The binder covered a surface of the target, a Nudix hydrolase domain-containing protein, made largely of loops, with parts of a helix and of the strands alongside. It was a polar surface, with acidic and basic side chains interspersed among histidines, prolines and a tyrosine.

Target sequence: MGERFHAPLAVHVFLREEERVMLLRRYNTGYEDGNYSVIAGHLDGGESVVAAAVREAEEEAGIRIRPEDVRVVGIMHRREDDERIDFFVEVRQWEGLPVNQEPHKCDELAWYAVDKLPVNVIPYVRRALDNARNGIYFDTYGTFGFVNGRA

Starting binder, 63 residues with two helices: MPRLTPAERAAIRRQLRRYARKFRRHLRRYLRNGKHMSPRERRNLVREMVDLIRMIVELARQL

Here is the predicted structure of the unmutated complex.
Amino acid sequence: MGERFHAPLAVHVFLREEERVMLLRRYNTGYEDGNYSVIAGHLDGGESVVAAAVREAEEEAGIRIRPEDVRVVGIMHRREDDERIDFFVEVRQWEGLPVNQEPHKCDELAWYAVDKLPVNVIPYVRRALDNARNGIYFDTYGTFGFVNGRA
Amino acid sequence: MPRLTPAERAAIRRQLRRYARKFRRHLRRYLRNGKHMSPRERRNLVREMVDLIRMIVELARQL
């Protein structure tokens, strides 16, 4: 019996304030450095999407989010270098001021208007932000064998 | 050079604990799932683990 297919689960946290979203700029990570993303990270086994979102927000920005204030606004089945499922959550309430807690891998943590995002937001992140704004809950992103003209 | 206040030491200890927890999570992920990661993902995870150790050492030296 062959091994089951495995893919990581990740959560992405859209902190929202009015018509702004908190972006971070990647630095010295080896992936998309110099480009904007959001608070994000992989799920641990036995960890819910909501729990991972709360944990990542504390680790990366030093804020406390109540689990009931987390709303899942998107799911993306993504395949680029690897294949994964990305969850996107929206949060509009928290305790504390967001401050960059991981200067070794992030050189900017700042608010941007959702209708004037930097041109160098990572493409799948930009698409997920657009999807959330347009009520598109599920999306398939990247390269898959069936999609190319036949599915 | 001024000594750290109790509040400053507490803040450093909290950050050390956060980095240590993150390092342990990354190591578990690597050991559990490393063979399923792309080469780039594996390299970047190892890079972050090394960077976390460096950050931990730098903070610990302040105590």

All structures and binding changes here were a model's predictions, not observations. Each step made one or more swaps in the binder and was compared with the reference, the best design up to that point.

Step 1, R28Y+R40I+E41R+E48P, underperformed badly in silico. No reliable pose emerged. The original residues had formed salt bridges with the target's D44, D81, R84 and K105, respectively. Losing these, or putting a proline in helix 2, could have been responsible.

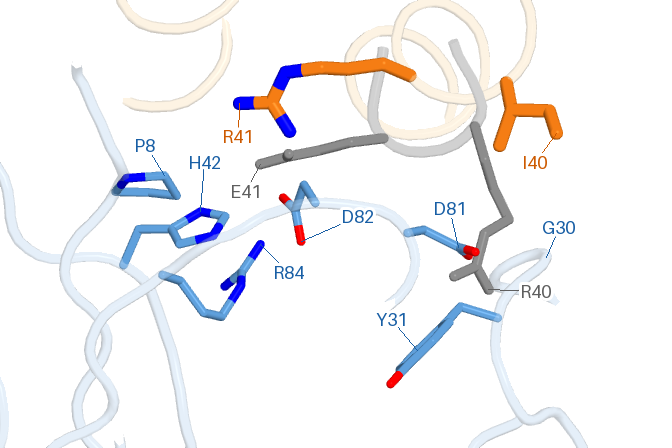
E41R and R40I near the target's Y31, D81, D82 and R84, with old side chains gray, new ones orange and target residues blue. Here and below, any dashes link polar atoms that lie close in one sampled model; the text follows the consensus of the predictions, so the two can differ.

Step 2, R25K+K35A+R47Q, was predicted to bind worse. The binder adopted a different pose. In helix 1, R25 had bridged to the target's D44 and E59, whereas K25 lay against T143. A35 lost the salt bridge to the target's E3, and Q47 left T29. Keeping a positive charge at 25 did not preserve the arrangement in this combination.

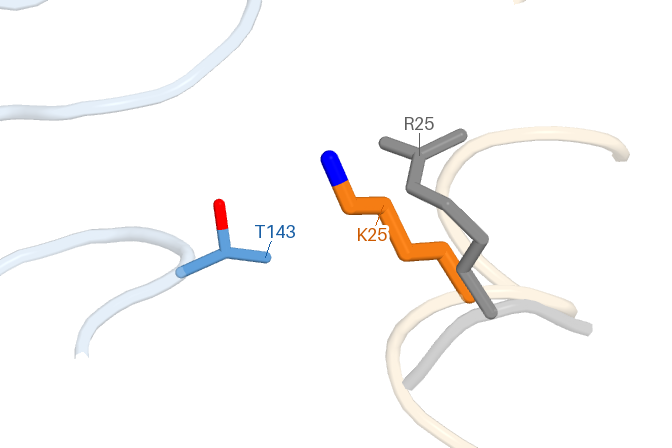
R25K and the target's T143, with the old binder laid onto the new pose.

In step 3, R40F left predicted binding about the same. This helix 2 position gave up its salt bridge to the target's D81, but the ring rested against Y31, D81 and D82, perhaps compensating. The starting design remained the reference.

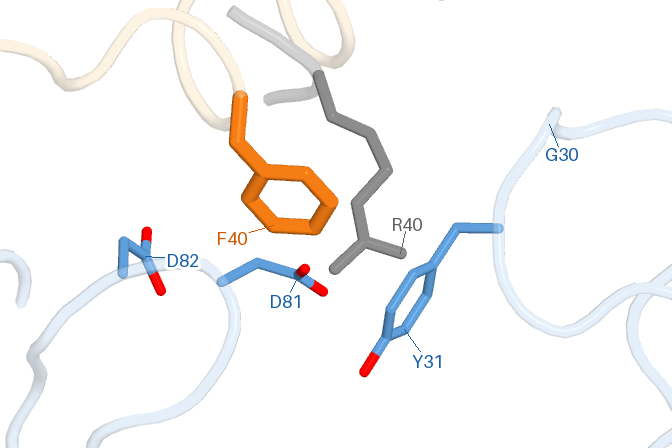
R40F among the target's G30, Y31, D81 and D82.

For step 4, R25H+H36Y+D51S+L52N, the predicted effect was strongly negative. The complex could not be modelled with confidence. Histidine lacked the reach and dependable charge with which R25 had engaged the target's acids, and D51 had leaned on the target's H104, but no swap could be singled out.

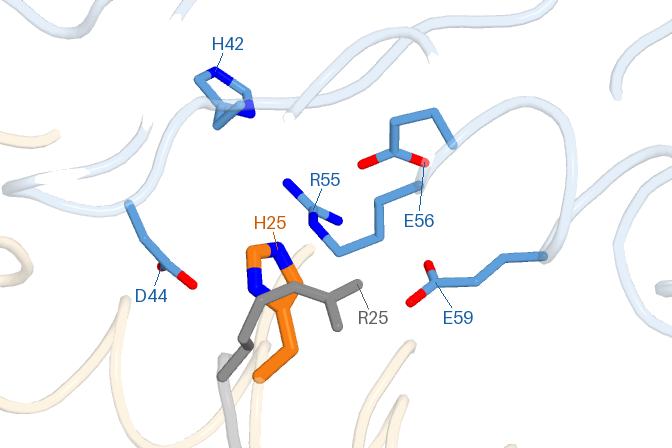
R25H near the target's D44, R55 and E59.

R47M, in step 5, was expected to reduce affinity. The helix 2 arginine had lain against the target's T29, and methionine found no lasting contact. A long polar side chain apparently suited this loop better than a hydrophobic one.

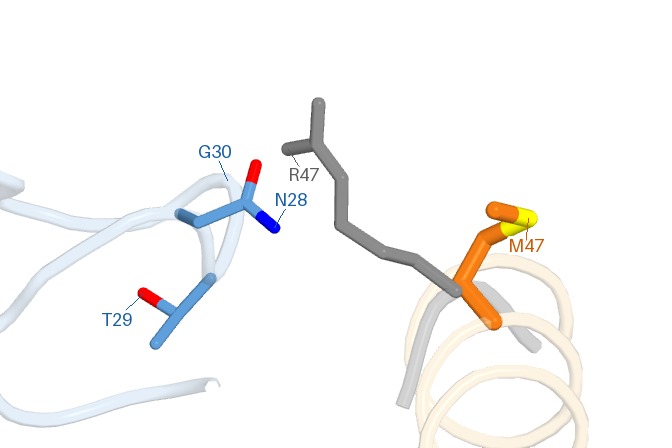
R47M beside the target's N28, T29 and G30.

Step 6, Y19W+R28Q+K35M+E41D, was predicted to bind far worse. No trustworthy pose was available to explain it. The swaps removed two helix 1 charges that had paired with the target's D44 and E3, shortened the partner of its R84, and enlarged the ring that had met its H104.

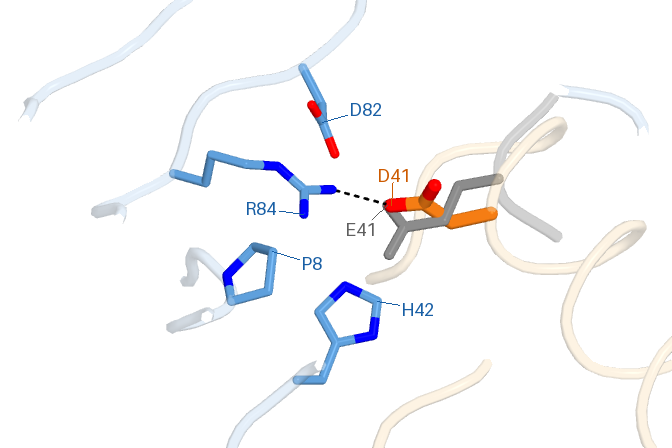
E41D near the target's P8, H42, D82 and R84.

Step 7, Y19R+K22R+R54I, underperformed in silico. In helix 1, R22 added salt bridges to the target's E56 and E60, though it also approached the like-charged R55. R19 kept a hydrogen bond to the target's Q101 backbone but lost the packing on H104, and the binder's Q15 lost its own bond to Q101. I54 shed only a marginal contact. Extra salt bridges were evidently not enough.

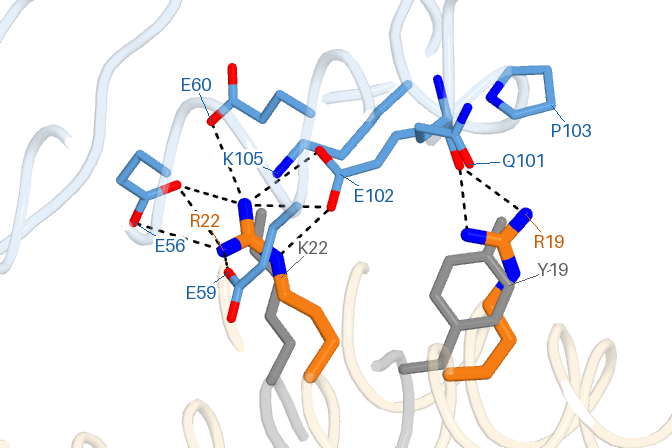
K22R and Y19R near the target's E56, E59, E60, Q101 and E102.

In step 8, M55H was expected to reduce affinity sharply. The helix 2 methionine had covered the target's P103 and H104, while histidine reached only H104. A rigid ring may have fitted poorly here, though the contacts hardly explained so large a drop.

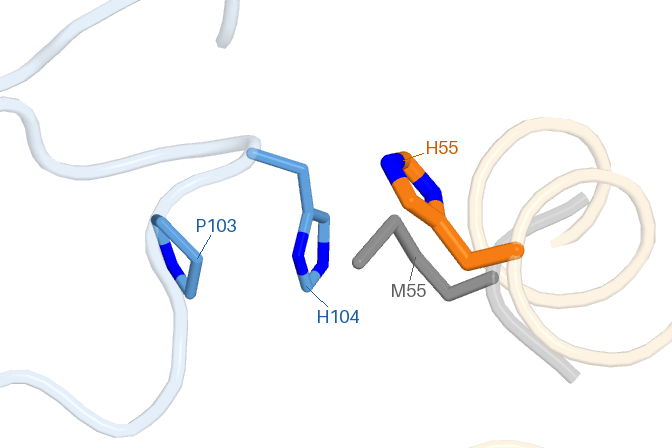
M55H beside the target's P103 and H104.

Step 9, H36Y+E41Y+E48D, outperformed the starting design in silico and became the reference. In helix 2, E41 had paired with the target's R84 but sat close to the acidic D82. Y41 instead packed against P8 and H42 and hydrogen-bonded to H42. The shorter D48 kept the salt bridge to the target's K105 without crowding E102, and Y36 stayed on H6. The binder's R29 also gained bonds to H42's backbone and D44. Better packing and less repulsion between acids were plausible causes, although the credit belonged to the set.

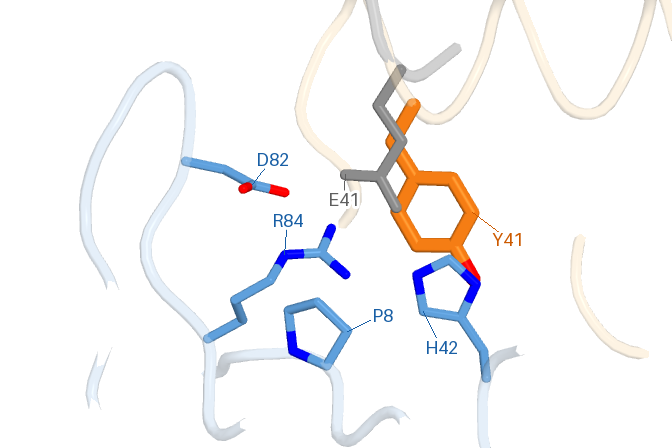
E41Y among the target's P8, H42, D82 and R84.

Step 10 repeated R40F, which was now predicted to bind better and was carried forward. Again the ring lay against the target's Y31 and D81 without the salt bridge. The binder's S38 gained a hydrogen bond to D82 and its R47 one to T29's backbone, while bonds from Y41 to H42 and R47 to N28 disappeared. The contrast with step 3 suggested that the swap's value depended on its surroundings, possibly the neighbouring Y41.

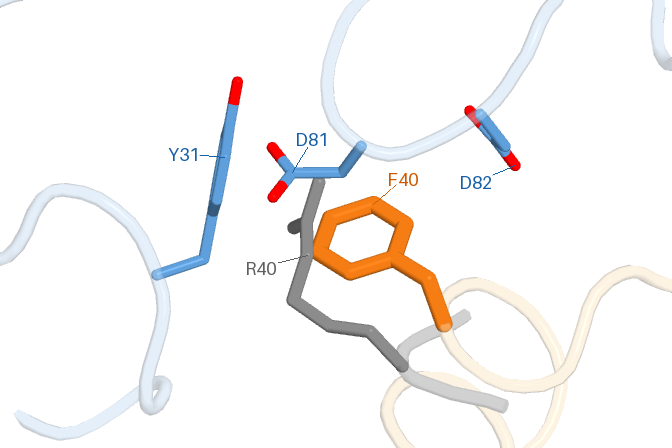
R40F beside the target's Y31, D81 and D82.

M55E, in step 11, had essentially no predicted effect and was not kept. In this reference methionine packed only against the target's H104, and glutamate did likewise. A flexible, unbranched side chain seemed sufficient, even with a charged tip.

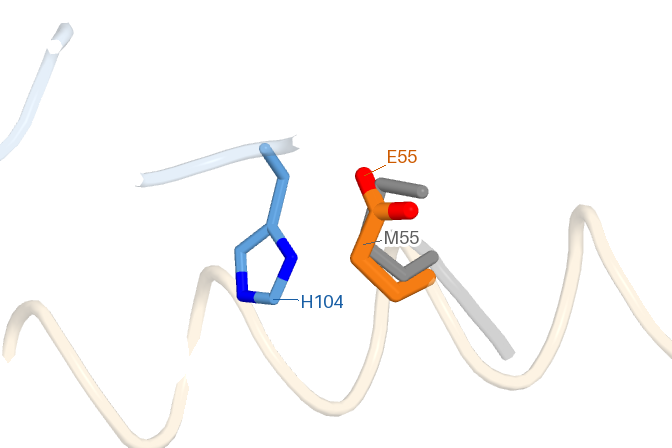
M55E beside the target's H104.

Step 12, Q15R+Y36H+I53R+M55E, was expected to enhance affinity, and it became the reference. In helix 1, R15 traded a hydrogen bond to the target's Q101 backbone for packing on P103. H36 and E55 kept their positions' contacts with the target's H6 and H104, and residue 53 had no steady partner before or after. The binder's K22 lost its bridge to E59. These contacts offered no clear explanation for the gain.

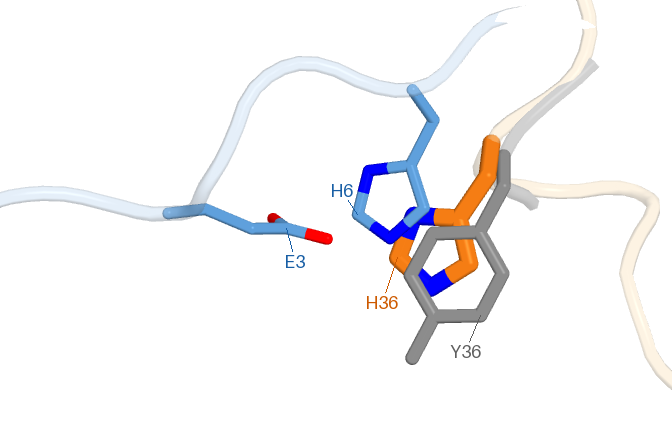
Y36H near the target's E3 and H6.

For Y19K, in step 13, the predicted effect was large and negative. Lysine preserved the hydrogen bond to the target's Q101 backbone but not the packing on H104. The binder's K22 regained E59 and its E55 hydrogen-bonded to H104, yet neither made up the loss. This lone swap pointed to the tyrosine ring as an important part of the interface.

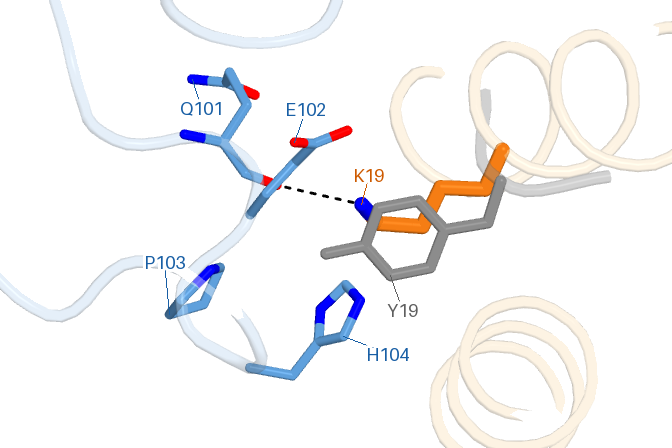
Y19K beside the target's Q101, E102, P103 and H104.

Step 14, L16A+H36Y+D48E, performed about like the reference in silico and was set aside. Position 16 in helix 1 had no steady target contact either way, Y36 still met the target's H6, and E48 still paired with K105. The latter two positions appeared to tolerate similar side chains.

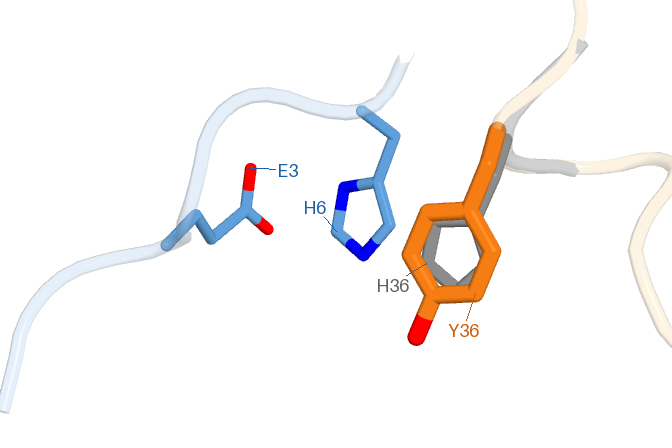
H36Y near the target's E3 and H6.

Step 15, R18K+Y19E+L52Y, was predicted to bind worse. In helix 1, K18 bridged to the target's E58 but gave up arginine's contacts with E59 and Q101. E19 lost both tyrosine contacts and placed an acid near the target's E102, a probable repulsion. A new hydrogen bond from Y52 in helix 2 to the target's K105 did not rescue the combination.

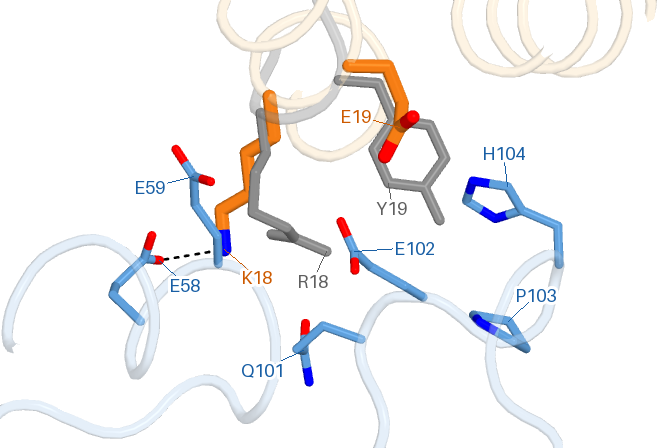
R18K and Y19E near the target's E58, E59, Q101, E102 and H104.

Step 16, Y19M+H36Y+N44V+R47M, underperformed by a wide margin in silico. M19 held no steady contact, and M47 only grazed the target's T29 and G30, unable to reproduce arginine's hydrogen bonds to the N28 and T29 backbone. V44 lost a faint contact with the target's Y31, while Y36 remained on H6. The single swaps in steps 5 and 13 made positions 47 and 19 the likeliest causes.

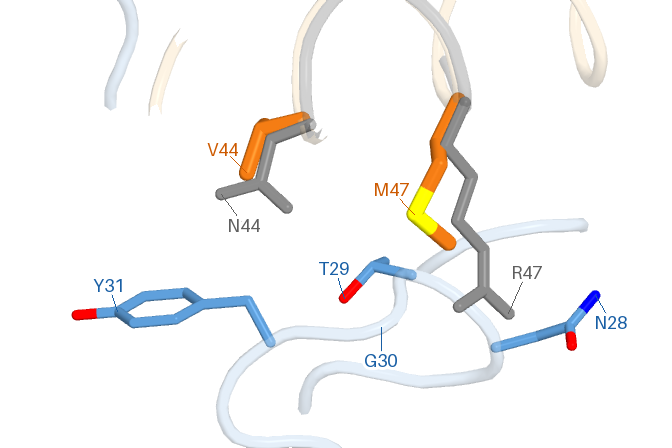
R47M and N44V near the target's N28, T29, G30 and Y31.

Step 17, R25A+F40P+R47T, was expected to reduce affinity greatly. It yielded no dependable pose. The swaps removed R25's bridge to the target's E59, F40's packing on Y31 and R47's long reach to the N28–T29 loop, and proline may also have disturbed helix 2.

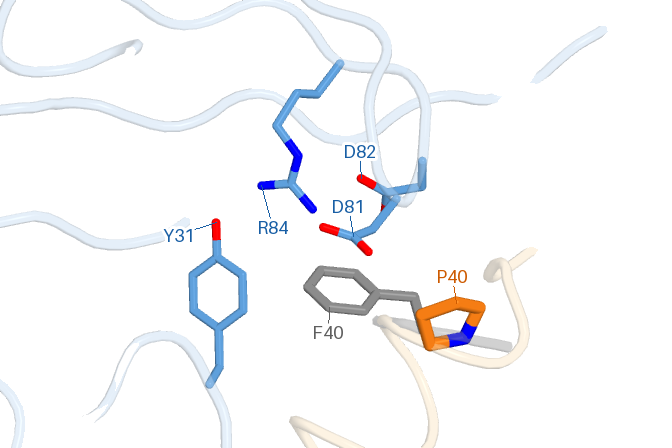
F40P near the target's Y31, D81, D82 and R84, with the variant laid onto the earlier design's pose.

The best design was that of step 12, carrying Q15R+R40F+E41Y+E48D+I53R+M55E relative to the start. It was predicted to bind far better than the starting design, with a confidently modelled interface.

Its sequence: MPRLTPAERAAIRRRLRRYARKFRRHLRRYLRNGKHMSPFYRRNLVRDMVDLRREIVELARQL

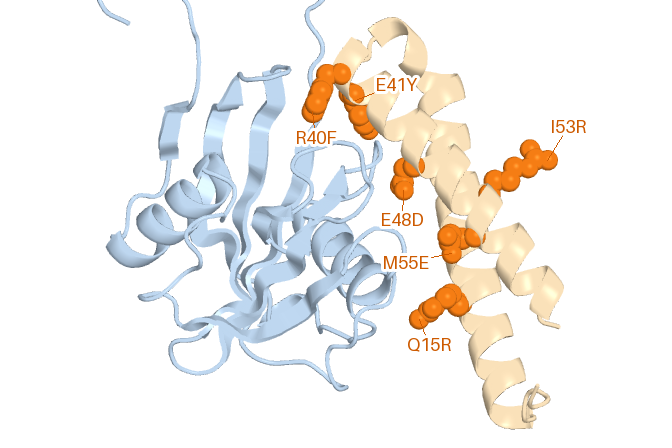
The whole final complex, with the target pale blue, the binder pale orange and side chains that differ from the start as orange spheres.

The predictions favored a binder with aromatic packing flanked by long basic side chains. The clearest preferences were tyrosine at 19, against the target's Q101 and H104, and arginine at 47, along its N28–T29 loop. F40 against the target's Y31, D81 and D82 helped once the step 9 swaps were present, including Y41 against P8 and H42. The binder's R18, K22, R25 and R29 lined the acidic stretch formed by the target's D44, E59 and E102, although none was tested alone. Position 36 accepted histidine or tyrosine against the target's H6, 48 either acid opposite K105, and 55 methionine or glutamate against H104.

The predictions argued against replacing Y19, or using methionine at 47 or histidine at 55. Combinations that replaced R25 or put proline in helix 2 also fared poorly. Additional salt bridges did not rescue designs that had lost the binder's Y19.